Practice in reading a binder interface: a tetratricopeptide repeat protein and an 87-residue minibinder

The target is a tetratricopeptide repeat protein from Nostoc; the sequence shown may be one domain of it.

Target sequence: MAIRLTDTPKVPTLTAEDFFNQGLDKQKKGDLQGAITAYTEAIRLNPNFAPAYYNRGVVRTELGDKKGAITDLQQAADIFKQQGKIEDYQKALEIINQLQK

Starting binder sequence, the first reference: EEEEEEELSERVYELLREVEENPDRAEEIIERAYRRAVKKGPEAAIRFLAIFYAFIFPSGKSHRELFKILRKVQKRVEEELEEEEEQ

A model of the two together, with the target as the first chain:
């Protein structure tokens, strides 16, 4: 008796990075809402994926959602700082500070 | 012109492609685009910077050079604006 249900071919599982790259592609093409959806899925799969927060915040800036953008950019900044990525932290802070003026 | 119909993210991506195709003119190309954003106002300039960073964030290729060029251009333009305000 075979009990291995795992012998079925697996559908490729998309990673947080895969959804992030989909978001980038959509953003590059001007599909801003599609980019938000993809970055959101990247974040769901990896809540510590700082670039996805940063890029979602940027798209929100482009759409005029300043409060949502600042929330996302602050989350990205916090994660970059925790990871020791000081240049990326400073980039995120720069944008936050300018949006708040 | 139809620039107002095209999203800024799309225009910045096209800018970066132009830079990639003309690396010897990268600073000139980036400066021209940044000055255009600044002329439209501070909000346009902020959006330009944010989008530029977003597209070079997967760094580790040659993208640090693009960041250095942007910072150089930013500083130059900001110093010019300060001088104009003092006159």

Every structure and every verdict on binding here is computed, resting on a model's own score for the interface, and nothing has been measured.

Consider a variant of the binder with four swaps: glycine in place of Ser9, aspartate in place of Glu10, methionine in place of Phe55 and leucine in place of Arg64. In the reference, Ser9 (helix 1) hydrogen-bonds to target Gln27 and Glu62, and Glu10 beside it lies against Lys29. Phe55 (helix 3) covers Leu24, Gln27 and Lys28, while Arg64 (helix 4) forms a salt bridge with Glu87. Answer with up, down or flat: how does this variant affect predicted binding? Down, and by a large margin, so the reference stands. The model gives no trustworthy placement for the new side chains. Losing the serine's hydroxyl and the arginine's charge may both hurt, but four swaps made together can't be separated.

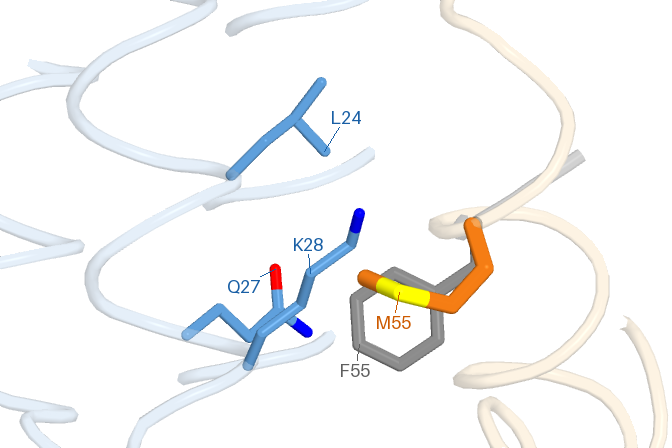
Methionine in place of binder Phe55, near target Leu24, Gln27 and Lys28, with the old side chain in gray, the new one in orange and the target's residues in blue. Throughout, dashed lines are the polar contacts of just the one model drawn; the text counts only contacts that most of the models share.

Next, threonine replaces Glu7, leucine replaces Phe57 and asparagine replaces Glu65. Glu7, in the loop before helix 1, touches Gly30 and Leu32 but sits close to Glu62, which carries the same negative charge. Phe57, late in helix 3, rests on Tyr54, Phe80 and Asp88. Glu65 has no steady contact. True or false: these swaps would cost the binder some of its predicted binding to the target. False; it is predicted to gain binding, and all three swaps carry forward into the new reference. Thr7 keeps Gly30 and Leu32 without the like charge, and Leu57 keeps its neighbors and adds Pro51. Relief of repulsion at Glu62 probably helps, though the share due to each swap is unknown.

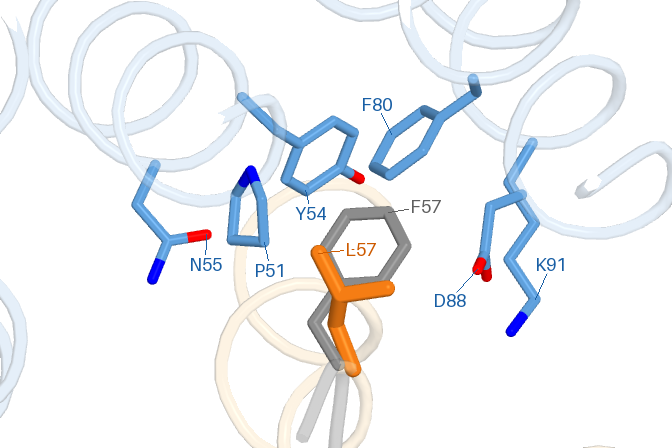
Leucine in place of binder Phe57, with target Pro51, Tyr54, Asn55, Phe80, Asp88 and Lys91.

What's the predicted binding verdict on valine in place of Tyr13, lysine in place of Tyr53, isoleucine in place of Ala54 and tryptophan in place of Leu57? Tyr13 (helix 1) lies on Lys28. In helix 3, Tyr53 touches Tyr54, Lys91 and Ile95 and hydrogen-bonds to Glu94; Ala54 meets Tyr54 and Val58; Leu57 has the contacts just described. Indifferent: no real change is predicted, and the reference stays. Val13 still reaches Lys28, and Ile54 adds Asn55. Lys53 now sits by Lys91, positive beside positive, and Trp57 has no steady contact. Elsewhere Ile46 gains Ile95 and Arg47 gains a hydrogen bond to Thr61, while Ala50 loses its backbone hydrogen bond to Tyr54. Gains and losses may roughly cancel.

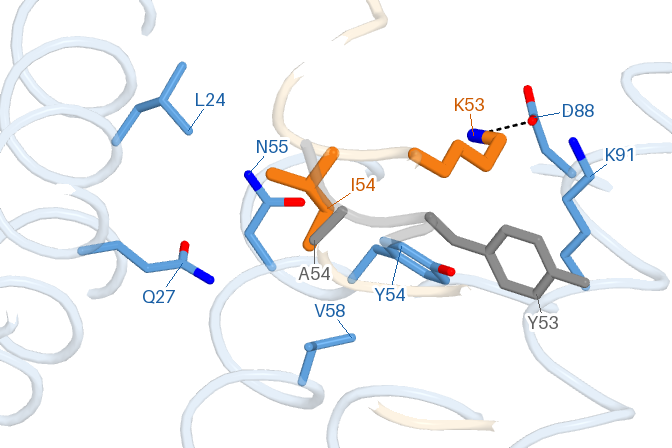
Isoleucine in place of binder Ala54 and lysine in place of binder Tyr53, with target Leu24, Gln27, Tyr54, Asn55, Val58, Asp88 and Lys91.

Now two neighbors in helix 3 change: glycine in place of Ala54, which touches Tyr54 and Val58, and glutamine in place of Phe55, which covers Leu24, Gln27 and Lys28. Answer with up, down or flat: where does predicted binding go? Down, steeply, and the reference is kept. Gly54 makes a backbone hydrogen bond to Asn55 but loses both of the alanine's contacts, and Gln55 holds nothing steadily. A likely reason is that a polar side chain is a poor substitute for the phenylalanine's greasy surface, although the glycine may share the blame.

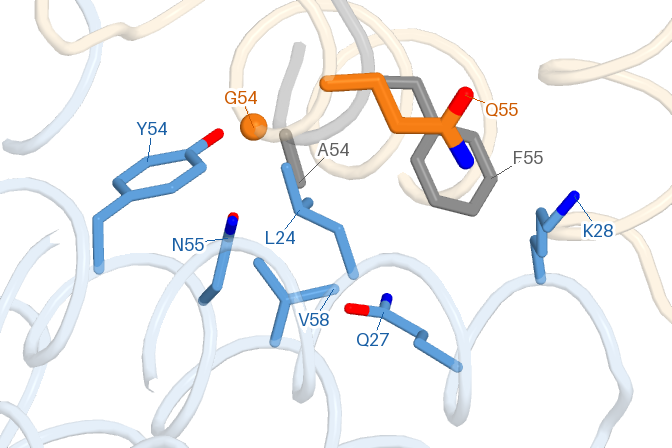
Glycine in place of binder Ala54 and glutamine in place of binder Phe55, with target Leu24, Gln27, Lys28, Tyr54, Asn55 and Val58.

True or false: aspartate in place of Glu43 and methionine in place of Phe55 would cost the binder some of its predicted binding. Glu43, in helix 3, only grazes Lys66; Phe55 keeps its three contacts in the reference. False; predicted binding is retained at about the same level, and the reference does not change. Asp43 touches nothing steadily. Met55 keeps Gln27 and Lys28 but lets go of Leu24, and Ile46 gains Ile95. Methionine is also hydrophobic, which may be why it serves here.

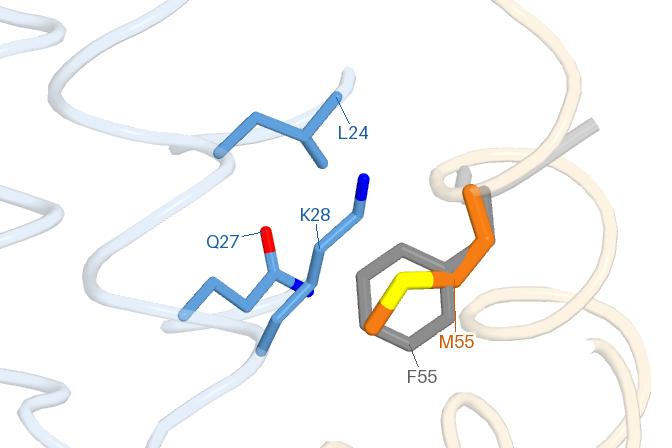
Methionine in place of binder Phe55 in a second variant, with target Leu24, Gln27 and Lys28.

In the next variant, lysine replaces Arg47 and serine replaces Ala54, both in helix 3. The arginine's side chain hydrogen-bonds to the backbone of Thr61 and lies along Thr61 and Glu62; Ala54 touches Tyr54 and Val58. What's the predicted binding verdict? Favorable: stronger binding is predicted, and both swaps join the reference. Lys47 gives up the hydrogen bond but keeps Thr61 and Glu62. Ser54 holds Tyr54 and Val58, adds Asn55, and gains a side-chain hydrogen bond to Gln27 and a backbone one to Asn55. The small, polar serine plausibly helps by bonding without crowding, but the two swaps are not tested apart.

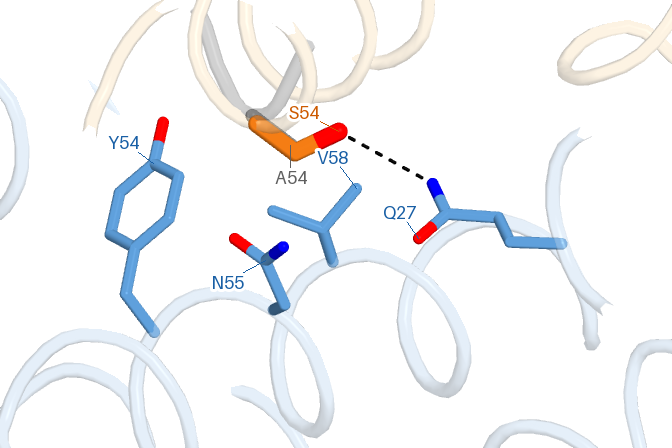
Serine in place of binder Ala54, with target Gln27, Tyr54, Asn55 and Val58.

Answer with up, down or flat: how do tyrosine in place of Glu43, phenylalanine in place of Lys47, isoleucine in place of Ala50 and aspartate in place of Tyr53 affect predicted binding? All four lie in helix 3. Glu43 has no steady contact and Lys47 lies on Thr61 and Glu62. Ala50 meets Val58 and Ile95, with a backbone hydrogen bond to Tyr54, and Tyr53 touches Tyr54 and Lys91. Down, far down, so the reference holds. Tyr43 only brushes Lys66 and Lys101, Phe47 loses Glu62, and Asp53 loses Lys91. Ile50 adds Thr61, but the backbone bond to Tyr54 disappears. Contacts also fade at Ser54, Phe55 and Gln74. The larger side chain at 50 may disturb a close fit, though this is one suspect among four.

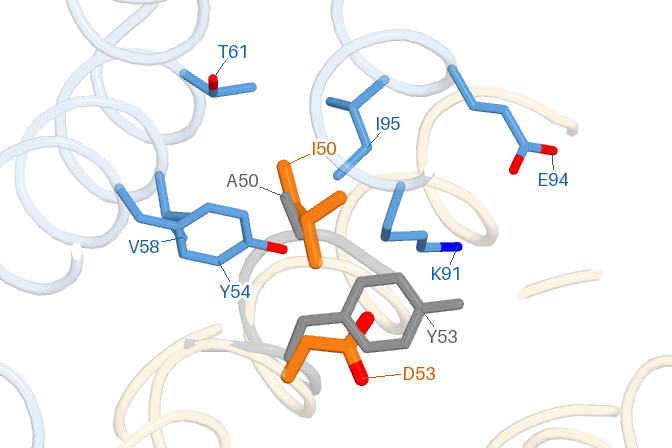
Isoleucine in place of binder Ala50 and aspartate in place of binder Tyr53, with target Tyr54, Val58, Thr61, Lys91, Glu94 and Ile95.

Two more helix 3 positions change: phenylalanine in place of Leu49, which only skims Glu94 and Ile95, and tyrosine in place of Phe55, which covers Leu24, Gln27 and Lys28. True or false: the swaps would cost the binder some predicted binding. False; binding is predicted to hold about level, and the reference stays. Phe49 makes firmer contact with Glu94 and Ile95 and adds Lys91, while Tyr55 keeps all three of the old contacts. Tyrosine retains an aromatic ring, a plausible reason for its acceptance. Gln74 loses its hydrogen bond to Glu94, so the added contact at 49 brings no net benefit.

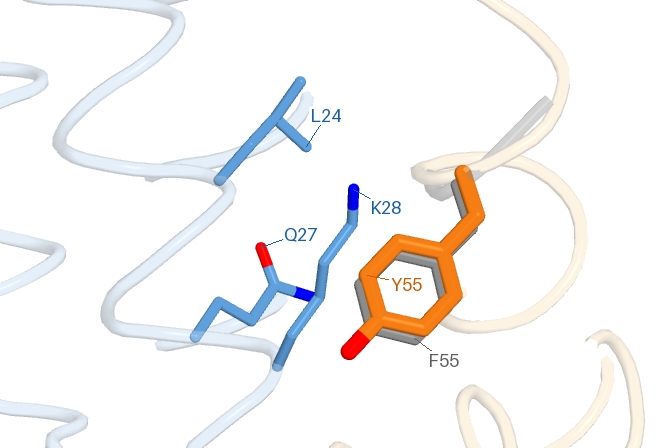
Tyrosine in place of binder Phe55, with target Leu24, Gln27 and Lys28.

What's the predicted binding verdict on isoleucine in place of Leu8 and aspartate in place of Ala50? Leu8 (helix 1) makes a backbone hydrogen bond to Glu62. Ala50 rests on Val58 and Ile95 and makes its own backbone bond to Tyr54. Unfavorable: much weaker binding is predicted, and the reference is unchanged. The new side chains have no reliable modelled position. A negative charge set against Val58 and Ile95 is the likelier problem, but the isoleucine is not cleared.

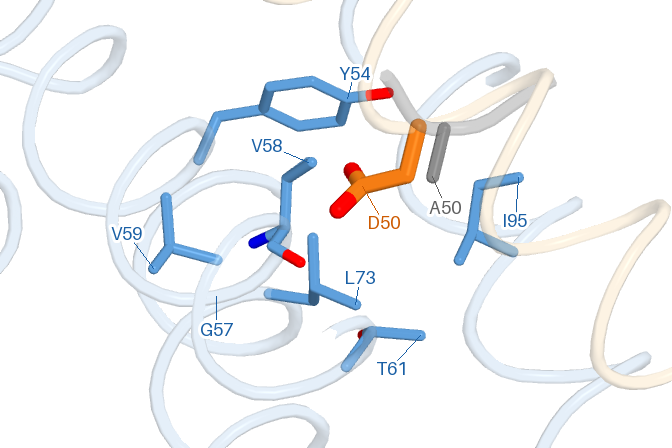
Aspartate in place of binder Ala50, laid onto the earlier design's pose, with target Tyr54, Gly57, Val58, Val59, Thr61, Leu73 and Ile95.

The next variant puts lysine in place of the same Ala50, methionine in place of Leu57 and methionine in place of Phe67. Leu57 touches Pro51, Tyr54, Phe80 and Asp88; Phe67, in helix 4, lies on Lys91. Answer with up, down or flat for predicted binding. Down, again by a large margin, and the reference remains. No new contacts can be read with confidence. A long, charged lysine probably suits the space by Val58 and Ile95 poorly, but the methionines come with it and may contribute.

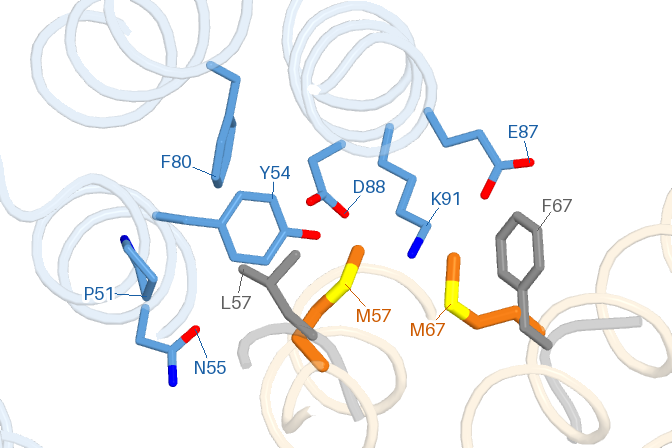
Methionine in place of binder Leu57 and of binder Phe67, laid onto the earlier design's pose, with target Pro51, Tyr54, Asn55, Phe80, Glu87, Asp88 and Lys91.

True or false: aspartate in place of Glu10, leucine in place of Phe55, asparagine in place of Phe67 and glutamate in place of Arg71 would cost the binder some predicted binding. Glu10 touches Lys29 and Gly30, Phe55 and Phe67 are as before, and Arg71 (helix 4) has no steady contact. False; predicted binding is retained, and the reference stays. Asp10 grazes Gln27, Lys28, Lys29 and Gly30. Leu55 keeps only Gln27, Asn67 hydrogen-bonds to Lys91, and Glu71 sits near like-charged Glu94. Tyr53 gains contact and a hydrogen bond with Asp88, while Ala50 loses its backbone bond. These shifts may offset one another.

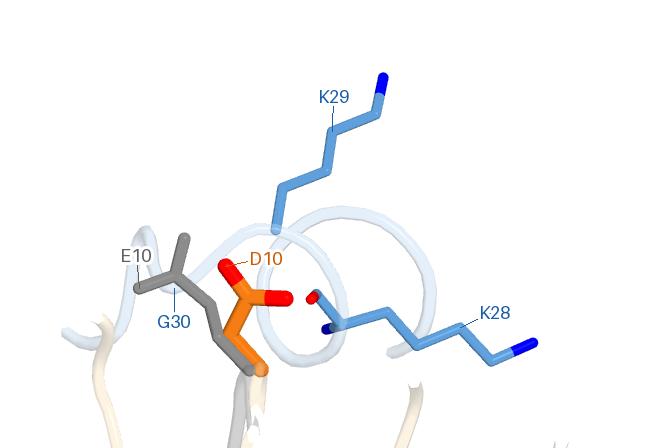
Aspartate in place of binder Glu10, with target Lys28, Lys29 and Gly30.

Now valine replaces Thr7, glutamine replaces Ala50, glycine replaces Ser54 and aspartate replaces Pro58. Thr7 touches Gly30 and Leu32; Ala50 and Ser54 have the contacts and hydrogen bonds already described; Pro58, in the loop after helix 3, just grazes Phe20 and Pro51. What's the predicted binding verdict? Unfavorable: far weaker binding is predicted, and none of the swaps is kept. The model offers no dependable contacts for them. Glycine cannot supply the serine's side-chain hydrogen bond to Gln27, one plausible loss among several.

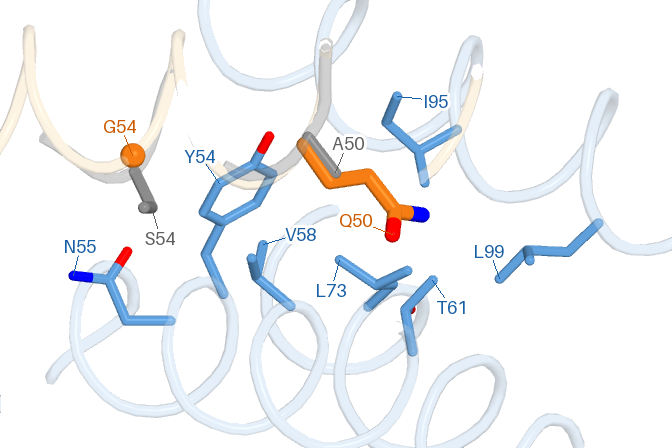
Glycine in place of binder Ser54 and glutamine in place of binder Ala50, laid onto the earlier design's pose, with target Tyr54, Asn55, Val58, Thr61, Leu73, Ile95 and Leu99.

Answer with up, down or flat: how do asparagine in place of Tyr13, glutamate in place of Arg17, arginine in place of Pro42 and methionine in place of Pro58 affect predicted binding? Tyr13 lies on Lys28, Pro58 barely meets Phe20 and Pro51, and Arg17 (helix 1) and Pro42 (start of helix 3) touch nothing steadily. Up, and all four swaps enter the reference. Asn13 keeps Lys28, and Glu17 stays out of contact. Arg42 hydrogen-bonds to the backbone of Gln98 and lies on Lys101. Met58 settles on Phe20, Phe49 and Pro51, and Tyr53 gains contact and a hydrogen bond with Asp88. Methionine's larger hydrophobic surface probably helps among those residues, though the credit remains shared.

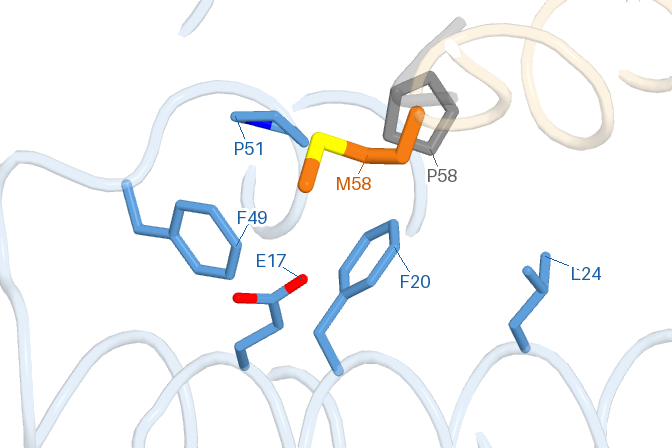
Methionine in place of binder Pro58, with target Glu17, Phe20, Leu24, Phe49 and Pro51.

True or false: aspartate in place of Glu10 and arginine in place of Tyr53 would cost the binder some predicted binding. Glu10 touches Lys29 and Gly30; Tyr53 now meets Tyr54, Asp88 and Lys91 and hydrogen-bonds to Asp88. True, a large loss is predicted, and the reference stands. No pose is reliable enough to show why. Asp10 was tolerated in an earlier variant, which turns suspicion toward Arg53. Yet lysine at 53 was also tolerated, in an earlier reference, so positive charge alone is not a sufficient explanation.

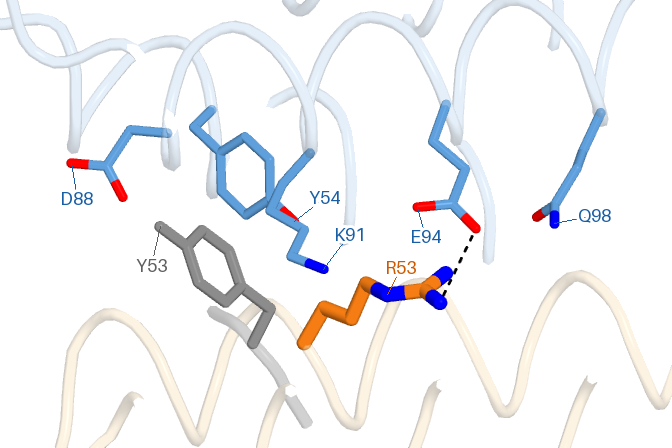
Arginine in place of binder Tyr53, with target Tyr54, Asp88, Lys91, Glu94 and Gln98.

What's the predicted binding verdict when four positions return to their starting residues: glutamate in place of Thr7, tyrosine in place of Asn13, phenylalanine in place of Leu57 and proline in place of Met58? Thr7 touches Gly30 and Leu32, Asn13 touches Lys28, Leu57 touches Pro51, Tyr54 and Phe80, and Met58 touches Phe20, Phe49 and Pro51. Unfavorable: weaker binding is predicted, and the reference is kept. Glu7 only brushes Glu62, Tyr13 keeps Lys28, Phe57 trades Pro51 for Asp88 and Lys91, and Pro58 keeps Phe20 alone. Arg64 regains its salt bridge with Glu87, evidently not enough to compensate. Lost hydrophobic contact around Pro51 may contribute.

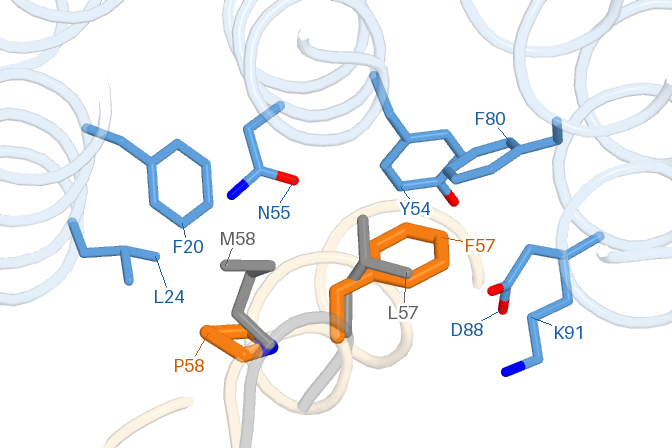
Phenylalanine in place of binder Leu57 and proline in place of binder Met58, with target Phe20, Leu24, Tyr54, Asn55, Phe80, Asp88 and Lys91.

Serine now replaces Tyr53, tyrosine replaces Phe67 and lysine replaces Glu79. Tyr53 holds Tyr54, Asp88 and Lys91, Phe67 lies on Glu87, and Glu79 (helix 4) is out of contact. Answer with up, down or flat for predicted binding. Flat, and the reference stays. Ser53 touches and hydrogen-bonds to Tyr54 but loses Asp88 and Lys91; Tyr67 moves to Lys91; Lys79 touches nothing steadily. Leu57 gains Asp88, and Lys47 hydrogen-bonds to the backbone of Glu62. New contacts nearby may cover for the smaller side chain.

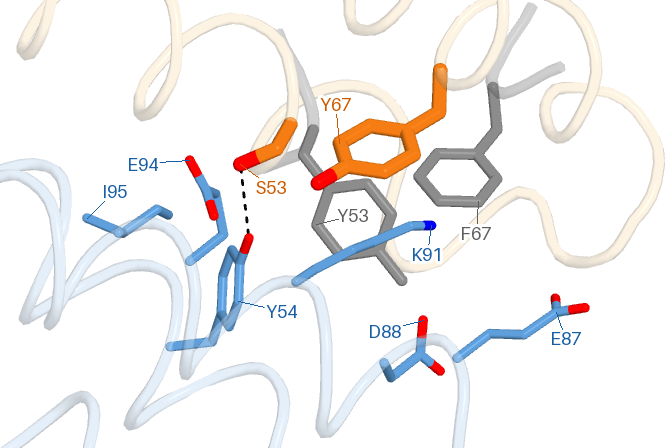
Serine in place of binder Tyr53 and tyrosine in place of binder Phe67, with target Tyr54, Glu87, Asp88, Lys91, Glu94 and Ile95.

True or false: glycine in place of Glu5, serine in place of Tyr53 and lysine in place of Glu79 would cost the binder some predicted binding. Glu5, in the first loop, and Glu79 touch nothing steadily; Tyr53 is as before. False; predicted binding is retained, and the reference holds. Ser53 keeps only Tyr54, while Leu57 gains Asp88 and Phe67 gains Lys91. Serine is accepted here even with Phe67 unchanged, so the tyrosine at 67 is not needed for that tolerance.

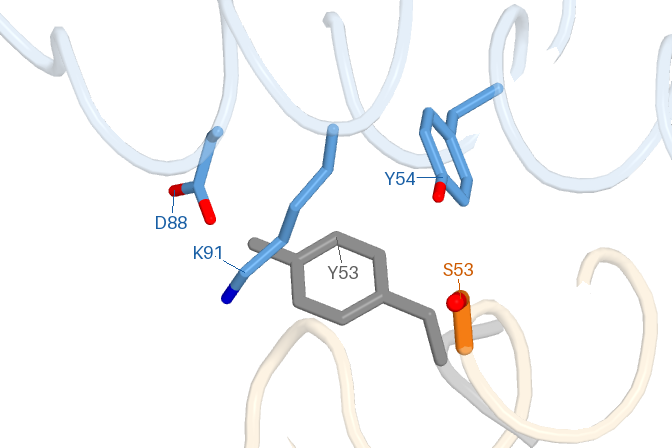
Serine in place of binder Tyr53 in another variant, with target Tyr54, Asp88 and Lys91.

What's the predicted binding verdict on arginine in place of Leu8, lysine in place of Ile51 and lysine in place of Phe67? Leu8 makes its backbone bond to Glu62, Ile51 (helix 3) packs against Val58 and Glu62, and Phe67 lies on Glu87. Unfavorable: weaker binding is predicted, and the reference remains. Arg8 has no steady contact. Lys51 keeps Glu62 but drops Val58, and Lys67 keeps Glu87 and adds a salt bridge with Asp88. Thr7 loses Gly30 and Leu32. The new salt bridge does not rescue the variant; lost hydrophobic contact at 51 is one possible reason.

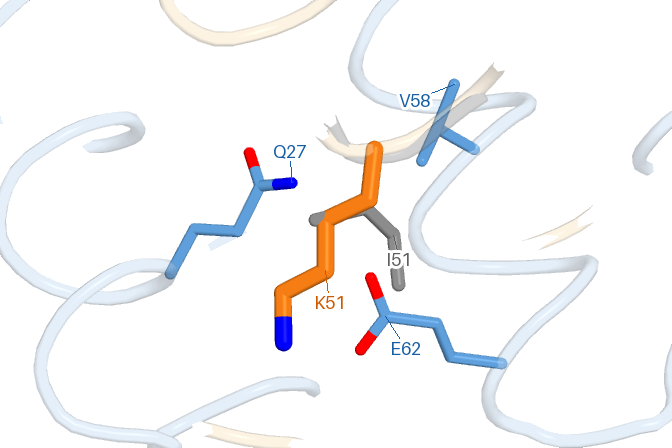
Lysine in place of binder Ile51, with target Gln27, Val58 and Glu62.

Finally, tyrosine replaces Phe67, which lies on Glu87, and histidine replaces Arg71, which forms a salt bridge with the same Glu87. Answer with up, down or flat: what happens to predicted binding? Flat, so the reference stands. Tyr67 skims Glu87 and Lys91, His71 has no steady contact, and Arg42 loses its hydrogen bond to Gln98. The contacts alone would suggest a loss, and they do not explain why none is predicted.

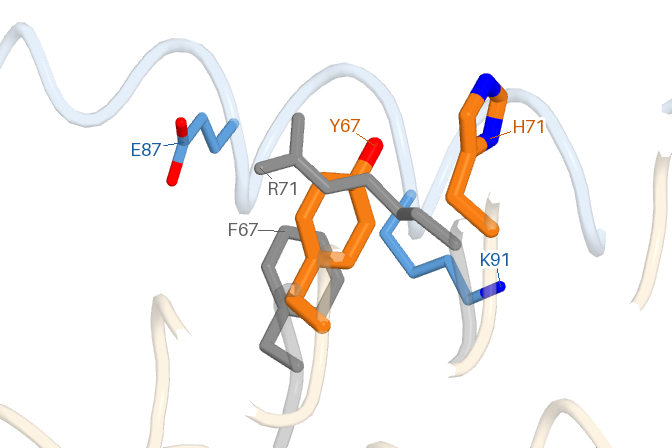
Tyrosine in place of binder Phe67 and histidine in place of binder Arg71, with target Glu87 and Lys91.

The best design overall is therefore the reference that took in Asn13, Glu17, Arg42 and Met58, on top of Thr7, Lys47, Ser54, Leu57 and Asn65. Its predicted binding is far stronger than the starting design's.

Final binder sequence: EEEEEETLSERVNELLEEVEENPDRAEEIIERAYRRAVKKGREAAIKFLAIFYSFILMSGKSHRNLFKILRKVQKRVEEELEEEEEQ

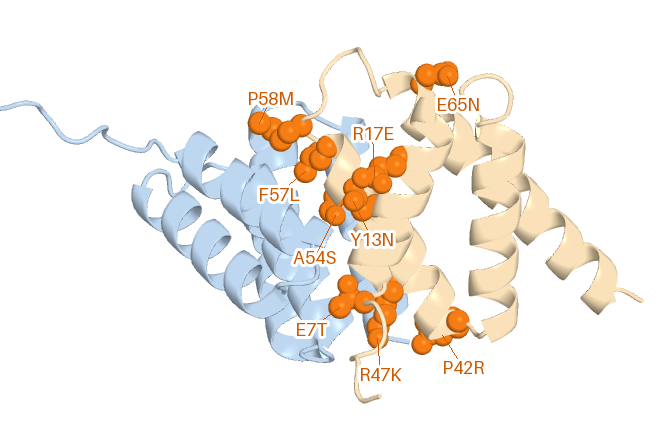
The whole final complex, with the target in pale blue, the binder in pale orange and the side chains that differ from the start as orange spheres.

What does this target want from a binder? The predictions favor a helix 3 that carries most of the interface. Position 50 calls for a small residue: alanine fits by Val58 and Ile95, and isoleucine, aspartate, lysine and glutamine all appear in variants predicted to be far weaker, though never alone. Position 55 wants a hydrophobic or aromatic side chain over Gln27 and its neighbors; phenylalanine, methionine, leucine and tyrosine all serve, whereas glutamine appears in a steep loss. Serine suits 54, while glycine there accompanies two large losses. Isoleucine at 51 keeps contact with Val58, and lysine there belongs to a weaker variant.

At the end of that helix, leucine at 57 and methionine at 58 offer hydrophobic contact to Pro51 and the aromatic residues Phe20, Phe49, Tyr54 and Phe80. In the first loop, threonine at 7 meets Gly30 and Leu32 without setting a negative charge beside Glu62. Ser9 hydrogen-bonds to Gln27 and Glu62 and is worth keeping, though its one replacement came in a crowded variant. Lysine at 47 suits Thr61 and Glu62, and arginine at 42 can reach Gln98.

Other places are more forgiving. Position 53 accepts tyrosine or serine, and lysine in one earlier reference, but aspartate and arginine there go with large losses. Position 67 tolerates phenylalanine, tyrosine or asparagine, and the salt bridge from Arg71 appears dispensable. Above all, the predictions advise against putting charge or bulk at 50, replacing the hydrophobic side chain at 55 with a polar one, and counting on a new salt bridge to repay lost contacts elsewhere.